# Reshaping a nanobody against a PD-(D/E)XK nuclease superfamily protein

The starting nanobody covered a largely hydrophobic helical surface and the nearby N-terminal segment of its target, a PD-(D/E)XK nuclease superfamily protein from Chitinophagaceae. All structures and binding outcomes here were computed, not measured.

Target sequence: MKKYSYSITVTADLRAAFEEGDINRIINELNAVIGSIPYDLWRADTEFIFHIITLLTFKNVGIDLSAEVHGSKGRADVIVKTKRFIYVLELKLDASAREALDQIFEKGYLQPYAGDERKKLAIGIGFSAEQRNIADHCVKEL

Starting nanobody: QVQLVETGGGLVQPGGSLRLSCTASGFTSDIVLWTWYRQAPGKQRELVAVIPNFGDRTNYTDSVRGRFTISRDNTKNMVYLQMNSLKPEDTAVYYCNVLWGDSWGQGTQVTVSS

Co-folded model of the target and the binder:
Amino acid sequence: MKKYSYSITVTADLRAAFEEGDINRIINELNAVIGSIPYDLWRADTEFIFHIITLLTFKNVGIDLSAEVHGSKGRADVIVKTKRFIYVLELKLDASAREALDQIFEKGYLQPYAGDERKKLAIGIGFSAEQRNIADHCVKEL
Amino acid sequence: QVQLVETGGGLVQPGGSLRLSCTASGFTSDIVLWTWYRQAPGKQRELVAVIPNFGDRTNYTDSVRGRFTISRDNTKNMVYLQMNSLKPEDTAVYYCNVLWGDSWGQGTQVTVSS
Repeated sequence: MKKYSYSITVTADLRAAFEEGDINRIINELNAVIGSIPYDLWRADTEFIFHIITLLTFKNVGIDLSAEVHGSKGRADVIVKTKRFIYVLELKLDASAREALDQIFEKGYLQPYAGDERKKLAIGIGFSAEQRNIADHCVKEL
Repeated sequence: QVQLVETGGGLVQPGGSLRLSCTASGFTSDIVLWTWYRQAPGKQRELVAVIPNFGDRTNYTDSVRGRFTISRDNTKNMVYLQMNSLKPEDTAVYYCNVLWGDSWGQGTQVTVSS
């Protein structure tokens, strides 16, 4: 279980980063999750594996936090709510973080929370299929 | 430590069927993605099928798609591989694993021969 424990520890660290509002740590922990995927598994079907791993990661975040995740073909829309923050993340495979961030506002994902007093953070994240990592990220605080 | 035990292999004629089973023990959290691999003599281990512990989405390597079916029983921490329309090129030792597992069981031999 110790190899499994590494992956579970990364998920717990991700929860803490969300609670603290530590964007750089959030990115680092997500990058660690992607980088932990065996290469032959990733290569066999990158879009499927990306989809499953993002769903798994954010479902595990949601054990102690409110997290809602929707994904398809190399993208994921994620809402994470902590005591202090409401996050909307758009994760895209082989697309820029800017494109992902713009889509958050185009789709109005933050509109349901307009009356909520918590700080809102929009994060666009671009993953590289070739490098199996996060290529860039963009943050907009509201 | 995670321990993986594969069973259900055997000798079968072309066109036959086998059902492989795998149990995992020694983990402290839920298994989230099951995998089946196989290794034929003189070849590298190759991915055969995957199934997450949630939803109903599965995937297969092209050579087995439509013939093999992966399934799971989360309450027993078991994964299965139903193998139909078996061909001689399916002859291999079959191994199960989990997403972040880096230890292997002994595997189960499948031999397809007339």

Numbering is sequential along each chain, rather than following an antibody scheme. Each trial placed mutations in the best binder so far, called the template, and was compared with it.

## Trial 1: L33M + V98I

L33 in CDR1 rested against the target's I52, and V98 in CDR3 against its Y4. When L33M + V98I was introduced, the predicted complex was about as tight as before, so the template stayed. In a shifted pose, M33 still met I52, I98 had no stable partner, and L99 reached the target's P38. These changes may have balanced out.

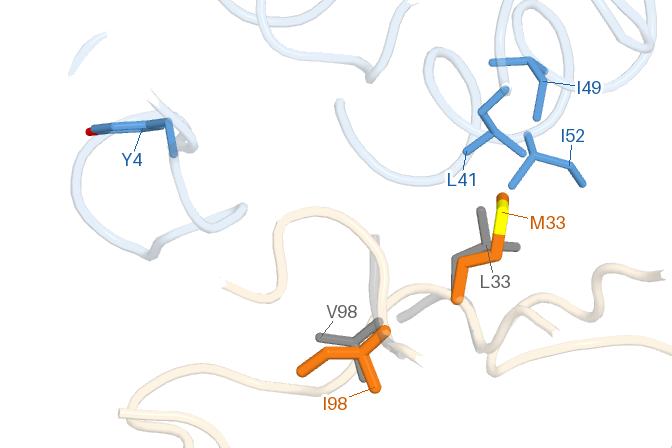
L33M + V98I near the target's Y4 and I52, with old side chains gray, new ones orange and target residues blue. Only one of the repeated predictions is pictured each time, with dashes for its possible hydrogen bonds; the discussion ignores those that don't recur across predictions.

## Trial 2: F27A

F27 in CDR1 only grazed the target's M1. F27A was expected to leave binding essentially unchanged and was not kept. A27 made no lasting contact, and as the pose moved, Y37 hydrogen-bonded to the target's D40 while W100 left its S7. The phenylalanine ring apparently contributed little.

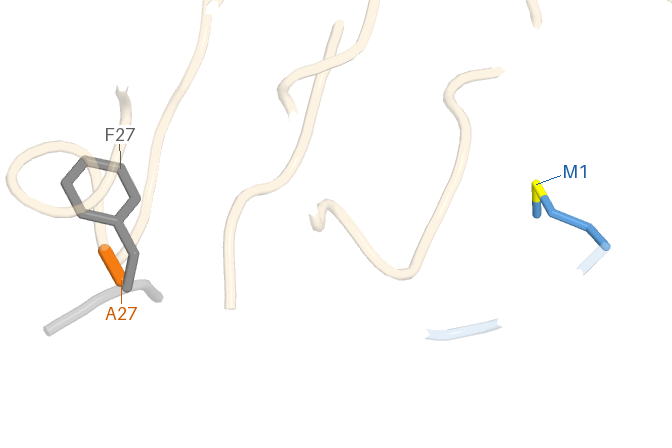
F27A beside the target's M1.

## Trial 3: T28Y

T28 in CDR1 lay against the target's M1. Predicted binding by the T28Y variant resembled that of the template, which was retained. Y28 also met only M1, so the larger side chain found no new partner.

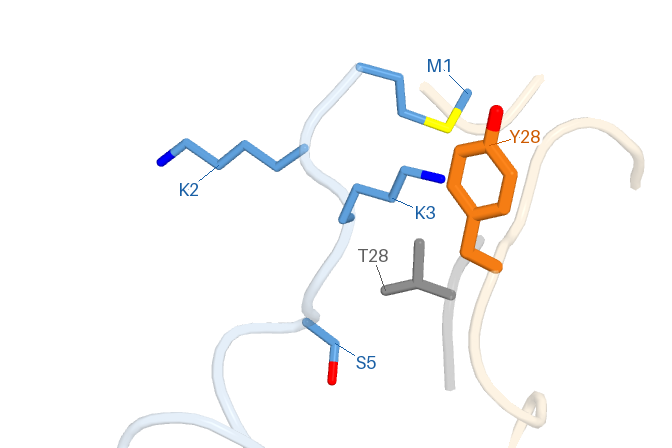
T28Y with the target's M1, K2, K3 and S5.

## Trial 4: S29D + L99N

S29 in CDR1 brushed the target's Y4 and I8, while L99 in CDR3 sat against its I53. With S29D + L99N, predicted affinity fell, and the pair was dropped. The variant could not be placed reliably on the target. Losing a hydrophobic contact at 99 was a plausible cause, but so was adding charge at 29.

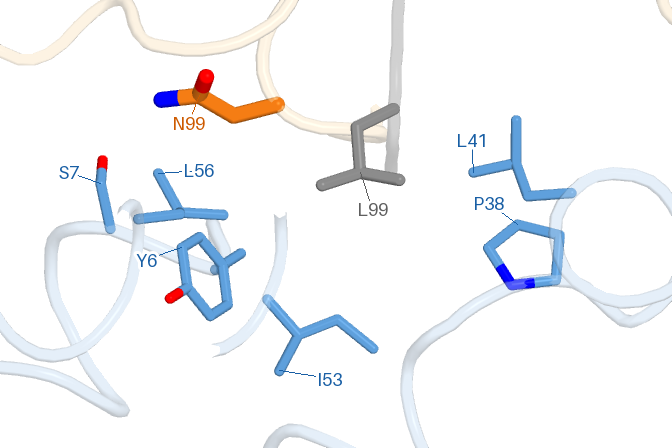
L99N among the target's P38, L41, I53 and L56.

## Trial 5: S29N

S29, lightly touching the target's Y4 and I8, was next changed alone. With S29N introduced, the modelled complex was no tighter or weaker, and the template stood. N29 merely skimmed I8. A neutral polar replacement seemed tolerated, though this did not settle what aspartate had done.

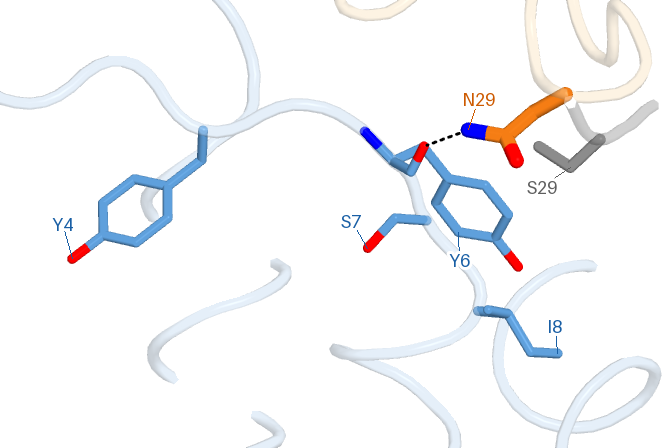
S29N near the target's Y4 and I8.

## Trial 6: I31W

I31 in CDR1 made marginal contact with the target's Y4. I31W was expected to strengthen the complex greatly, and it became the template. In a shifted pose, W31 lay against the target's K59 and N60, with a backbone hydrogen bond to N60. W100 gained the target's I37 and L41 but lost S7. The broad indole ring probably covered surface that isoleucine had left unused.

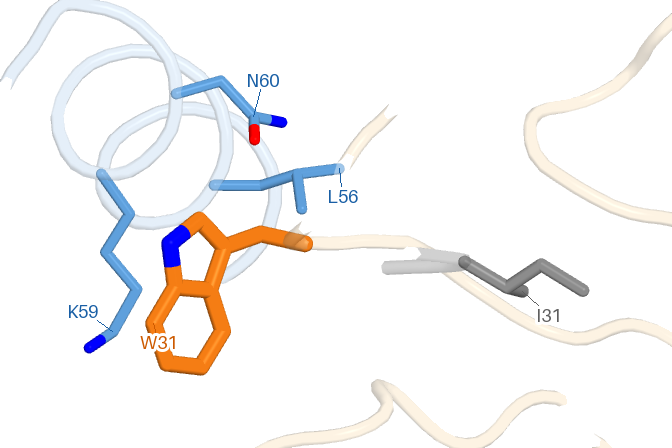
I31W with the target's L56, K59 and N60, the old binder overlaid on the new pose.

## Trial 7: P52W

P52 in CDR2 nestled against the target's I52. Predicted binding by the P52W variant trailed far behind the template's, and it was discarded. No dependable pose emerged. Tryptophan may have been too bulky here, or the loop may have needed proline's rigidity.

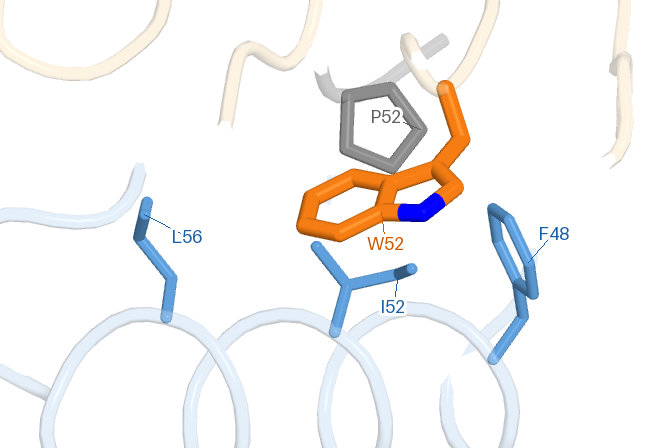
P52W facing the target's F48, I52 and L56.

## Trial 8: T58A

T58 in CDR2 grazed the target's F48. With T58A, predicted affinity rose, and the variant became the template. A58 still only grazed F48, so local contacts did not explain the gain. Farther away, V98 reached the target's Y6, and W100 traded its P38, L41 and a hydrogen bond to the S36 backbone for S7 and V33.

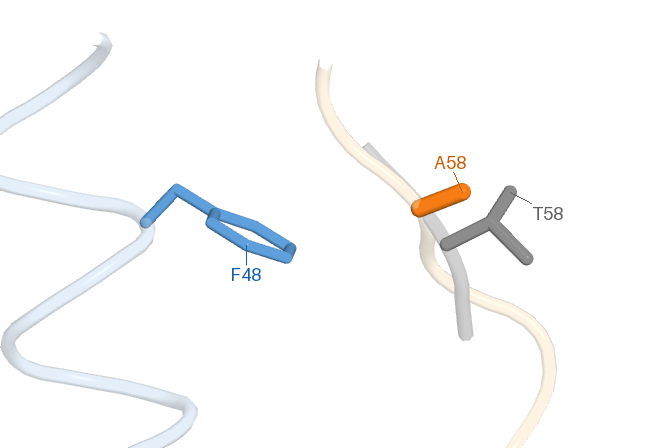
T58A beside the target's F48.

## Trial 9: R57I

R57 in CDR2 leaned on the target's F48. When R57I was introduced, the computed complex was about equally tight, leaving the template in place. I57 touched the target's F48, I52 and V69, but N59's hydrogen bond moved to the backbone of target D45, and V98 lost target Y6. Arginine's charge seemed dispensable, yet extra hydrophobic contact brought no net benefit.

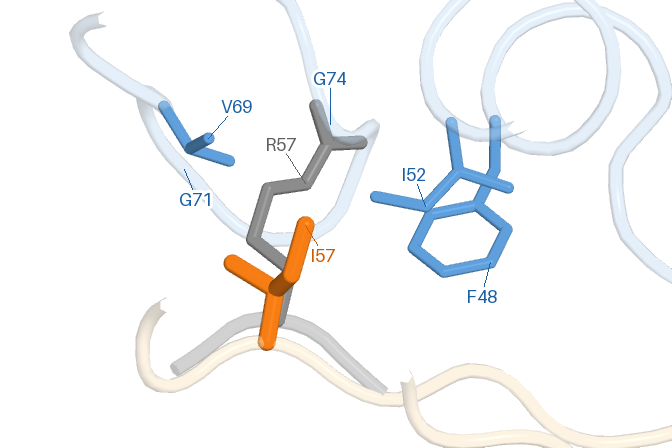
R57I with the target's F48, I52 and V69, the old binder overlaid on the new pose.

## Trial 10: V32E + F54L

V32 in CDR1 brushed the target's S7 and L56, and F54 in CDR2 covered its L55, L56 and K59. V32E + F54L was expected to weaken the complex greatly and was rejected. E32 hydrogen-bonded to the target's S5 and S7, but L54 no longer reached K59, and W100 lost target L56. Either the smaller side chain at 54 or a partly buried charge at 32 could have outweighed the new bonds.

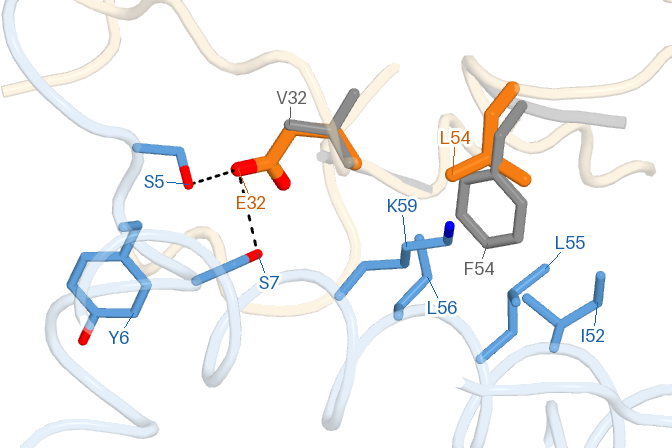
V32E + F54L with the target's S5, S7, L55, L56 and K59.

## Trial 11: G55I + R57I

In CDR2, G55 had no consistent partner, while R57 rested on the target's F48. Predicted binding by the G55I + R57I variant surpassed the template's, and both mutations were carried forward. The pose shifted, with I55 meeting the target's V69 and I57 its F48, V69 and S72. Since R57I alone had been neutral, the hydrophobic side chain at 55 probably made the difference, perhaps in cooperation with I57.

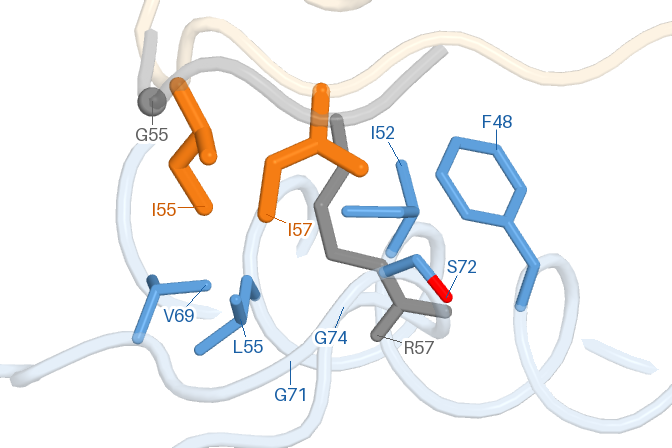
G55I + R57I with the target's F48, V69 and S72, the old binder overlaid on the new pose.

## Trial 12: T35F

T35 in CDR1 lightly touched the target's L41. With T35F, predicted affinity fell sharply, so threonine stayed. F35 found no stable partner, while L33 lost the target's L41 and T61 lost its R43. The bulky ring may have disturbed how neighbouring residues sat on the target.

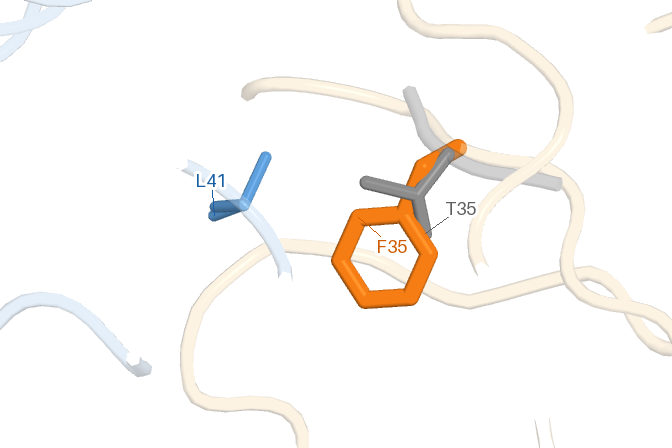
T35F near the target's L41.

## Trial 13: I55V + I57V

In CDR2, I55 contacted the target's V69, and I57 its F48, V69 and S72. When I55V + I57V was introduced, the modelled complex was tighter, making this the new template. V55 kept V69, while V57 kept F48 and S72. The shorter branched side chains may have fitted more comfortably, although no added contact explained the gain and neither was tested alone.

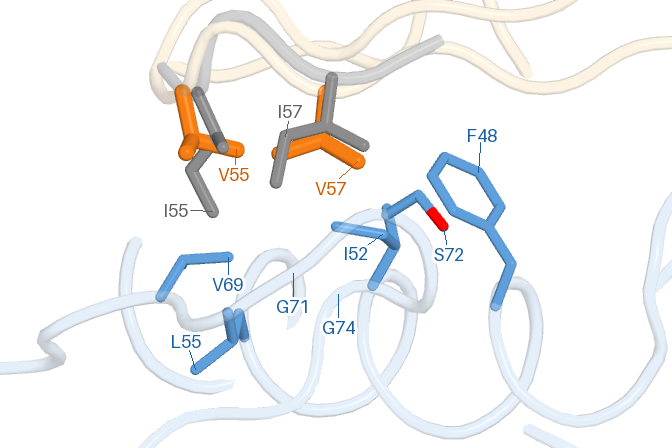
I55V + I57V with the target's F48, V69 and S72.

## Trial 14: A58M + W100E

A58 in CDR2 skimmed the target's F48 and S72. W100 in CDR3 lay against its Y6 and V33 and hydrogen-bonded to S36. A58M + W100E was expected to weaken binding severely and was set aside. In a shifted pose, E100 only brushed the target's Y6 and S7, M58 grazed F48, and both CDR2 valines lost contacts. Removing the indole's packing and hydrogen bonding was a likely cost, though methionine may have contributed.

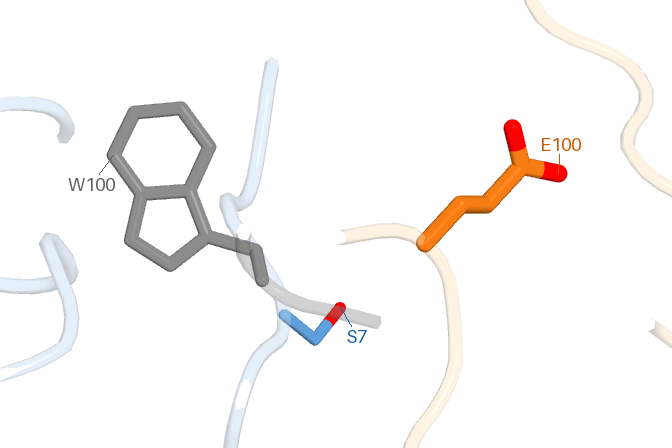
W100E near the target's S7, the old binder overlaid on the new pose.

## Trial 15: F54R + G101R

F54 in CDR2 spanned the target's L55, L56 and K59, whereas G101 in CDR3 had no regular contact. Predicted binding by the F54R + G101R variant fell far short of the template's, and neither mutation was kept. R54 lost that patch, R101 just reached the target's Y4, and V55 and V57 lost contacts. A positive charge probably suited two leucines and a lysine poorly, but the mutations' effects were not separated.

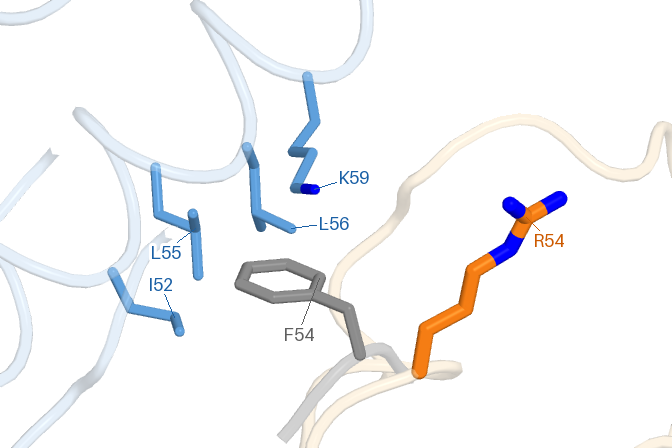
F54R opposite the target's L55, L56 and K59.

## Trial 16: N59M + D102E

N59 in CDR2 touched the target's A44, D45 and F48 and hydrogen-bonded to the D45 backbone. D102 in CDR3 grazed the target's K2. With N59M + D102E, predicted affinity dropped steeply, and the template remained. M59 added the target's I49 but lacked the hydrogen bond, and L47, V50 and V55 lost contacts. E102 brushed the target's K3 and S5. The missing bond may have helped position CDR2, though D102E could not be excluded as a cause.

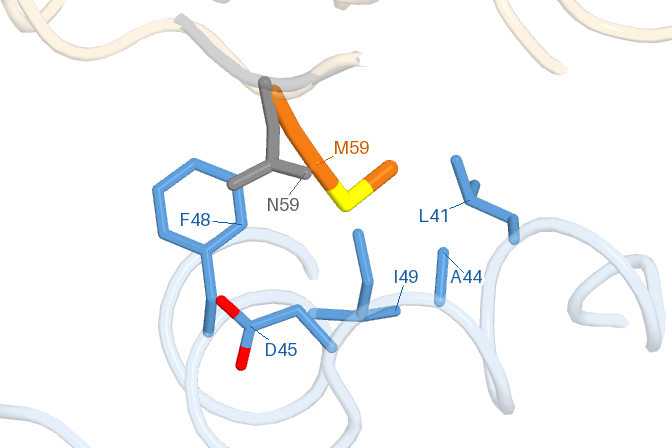
N59M among the target's A44, D45, F48 and I49.

## What the predictions favor against this target

The best design came from trial 13. It carried I31W + G55V + R57V + T58A and was predicted to bind far better than the starting nanobody, with a confidently modelled interface.

Final nanobody: QVQLVETGGGLVQPGGSLRLSCTASGFTSDWVLWTWYRQAPGKQRELVAVIPNFVDVANYTDSVRGRFTISRDNTKNMVYLQMNSLKPEDTAVYYCNVLWGDSWGQGTQVTVSS

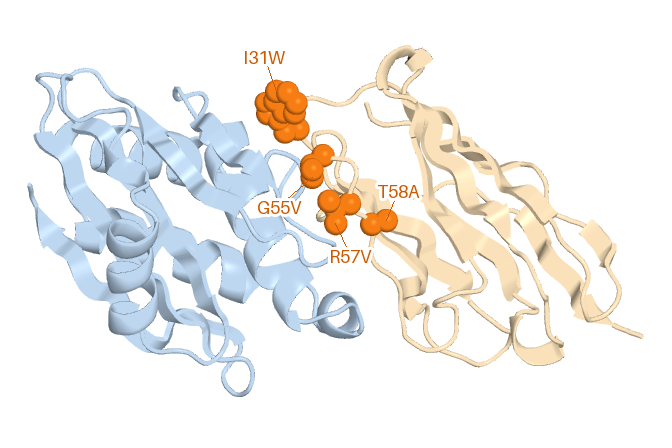
The final complex, with the target pale blue, the binder pale orange and side chains differing from the start as orange spheres.

The predictions favored aromatic residues at three binder positions: W31 against the target's K59 and N60, F54 across its L55, L56 and K59, and W100 against its Y6 and V33, with hydrogen bonding to S36. Only W31 was tested in isolation.

Between these, compact side chains suited CDR2: P52 on the target's I52, V55 on its V69, V57 on its F48 and S72, and alanine at 58. N59 supplied a hydrogen bond to the backbone of target D45, and L99 a hydrophobic contact with target P38 and L41. The framework also took part, with L47 on the target's L41 and a salt bridge from E46 to its R43.

The changes tried at binder positions 27 and 28, and asparagine at 29, offered little. The predictions argued most directly against bulky aromatics at 35 and 52. With less certainty, because those mutations came in pairs, they also disfavored replacing F54, N59, L99 or W100.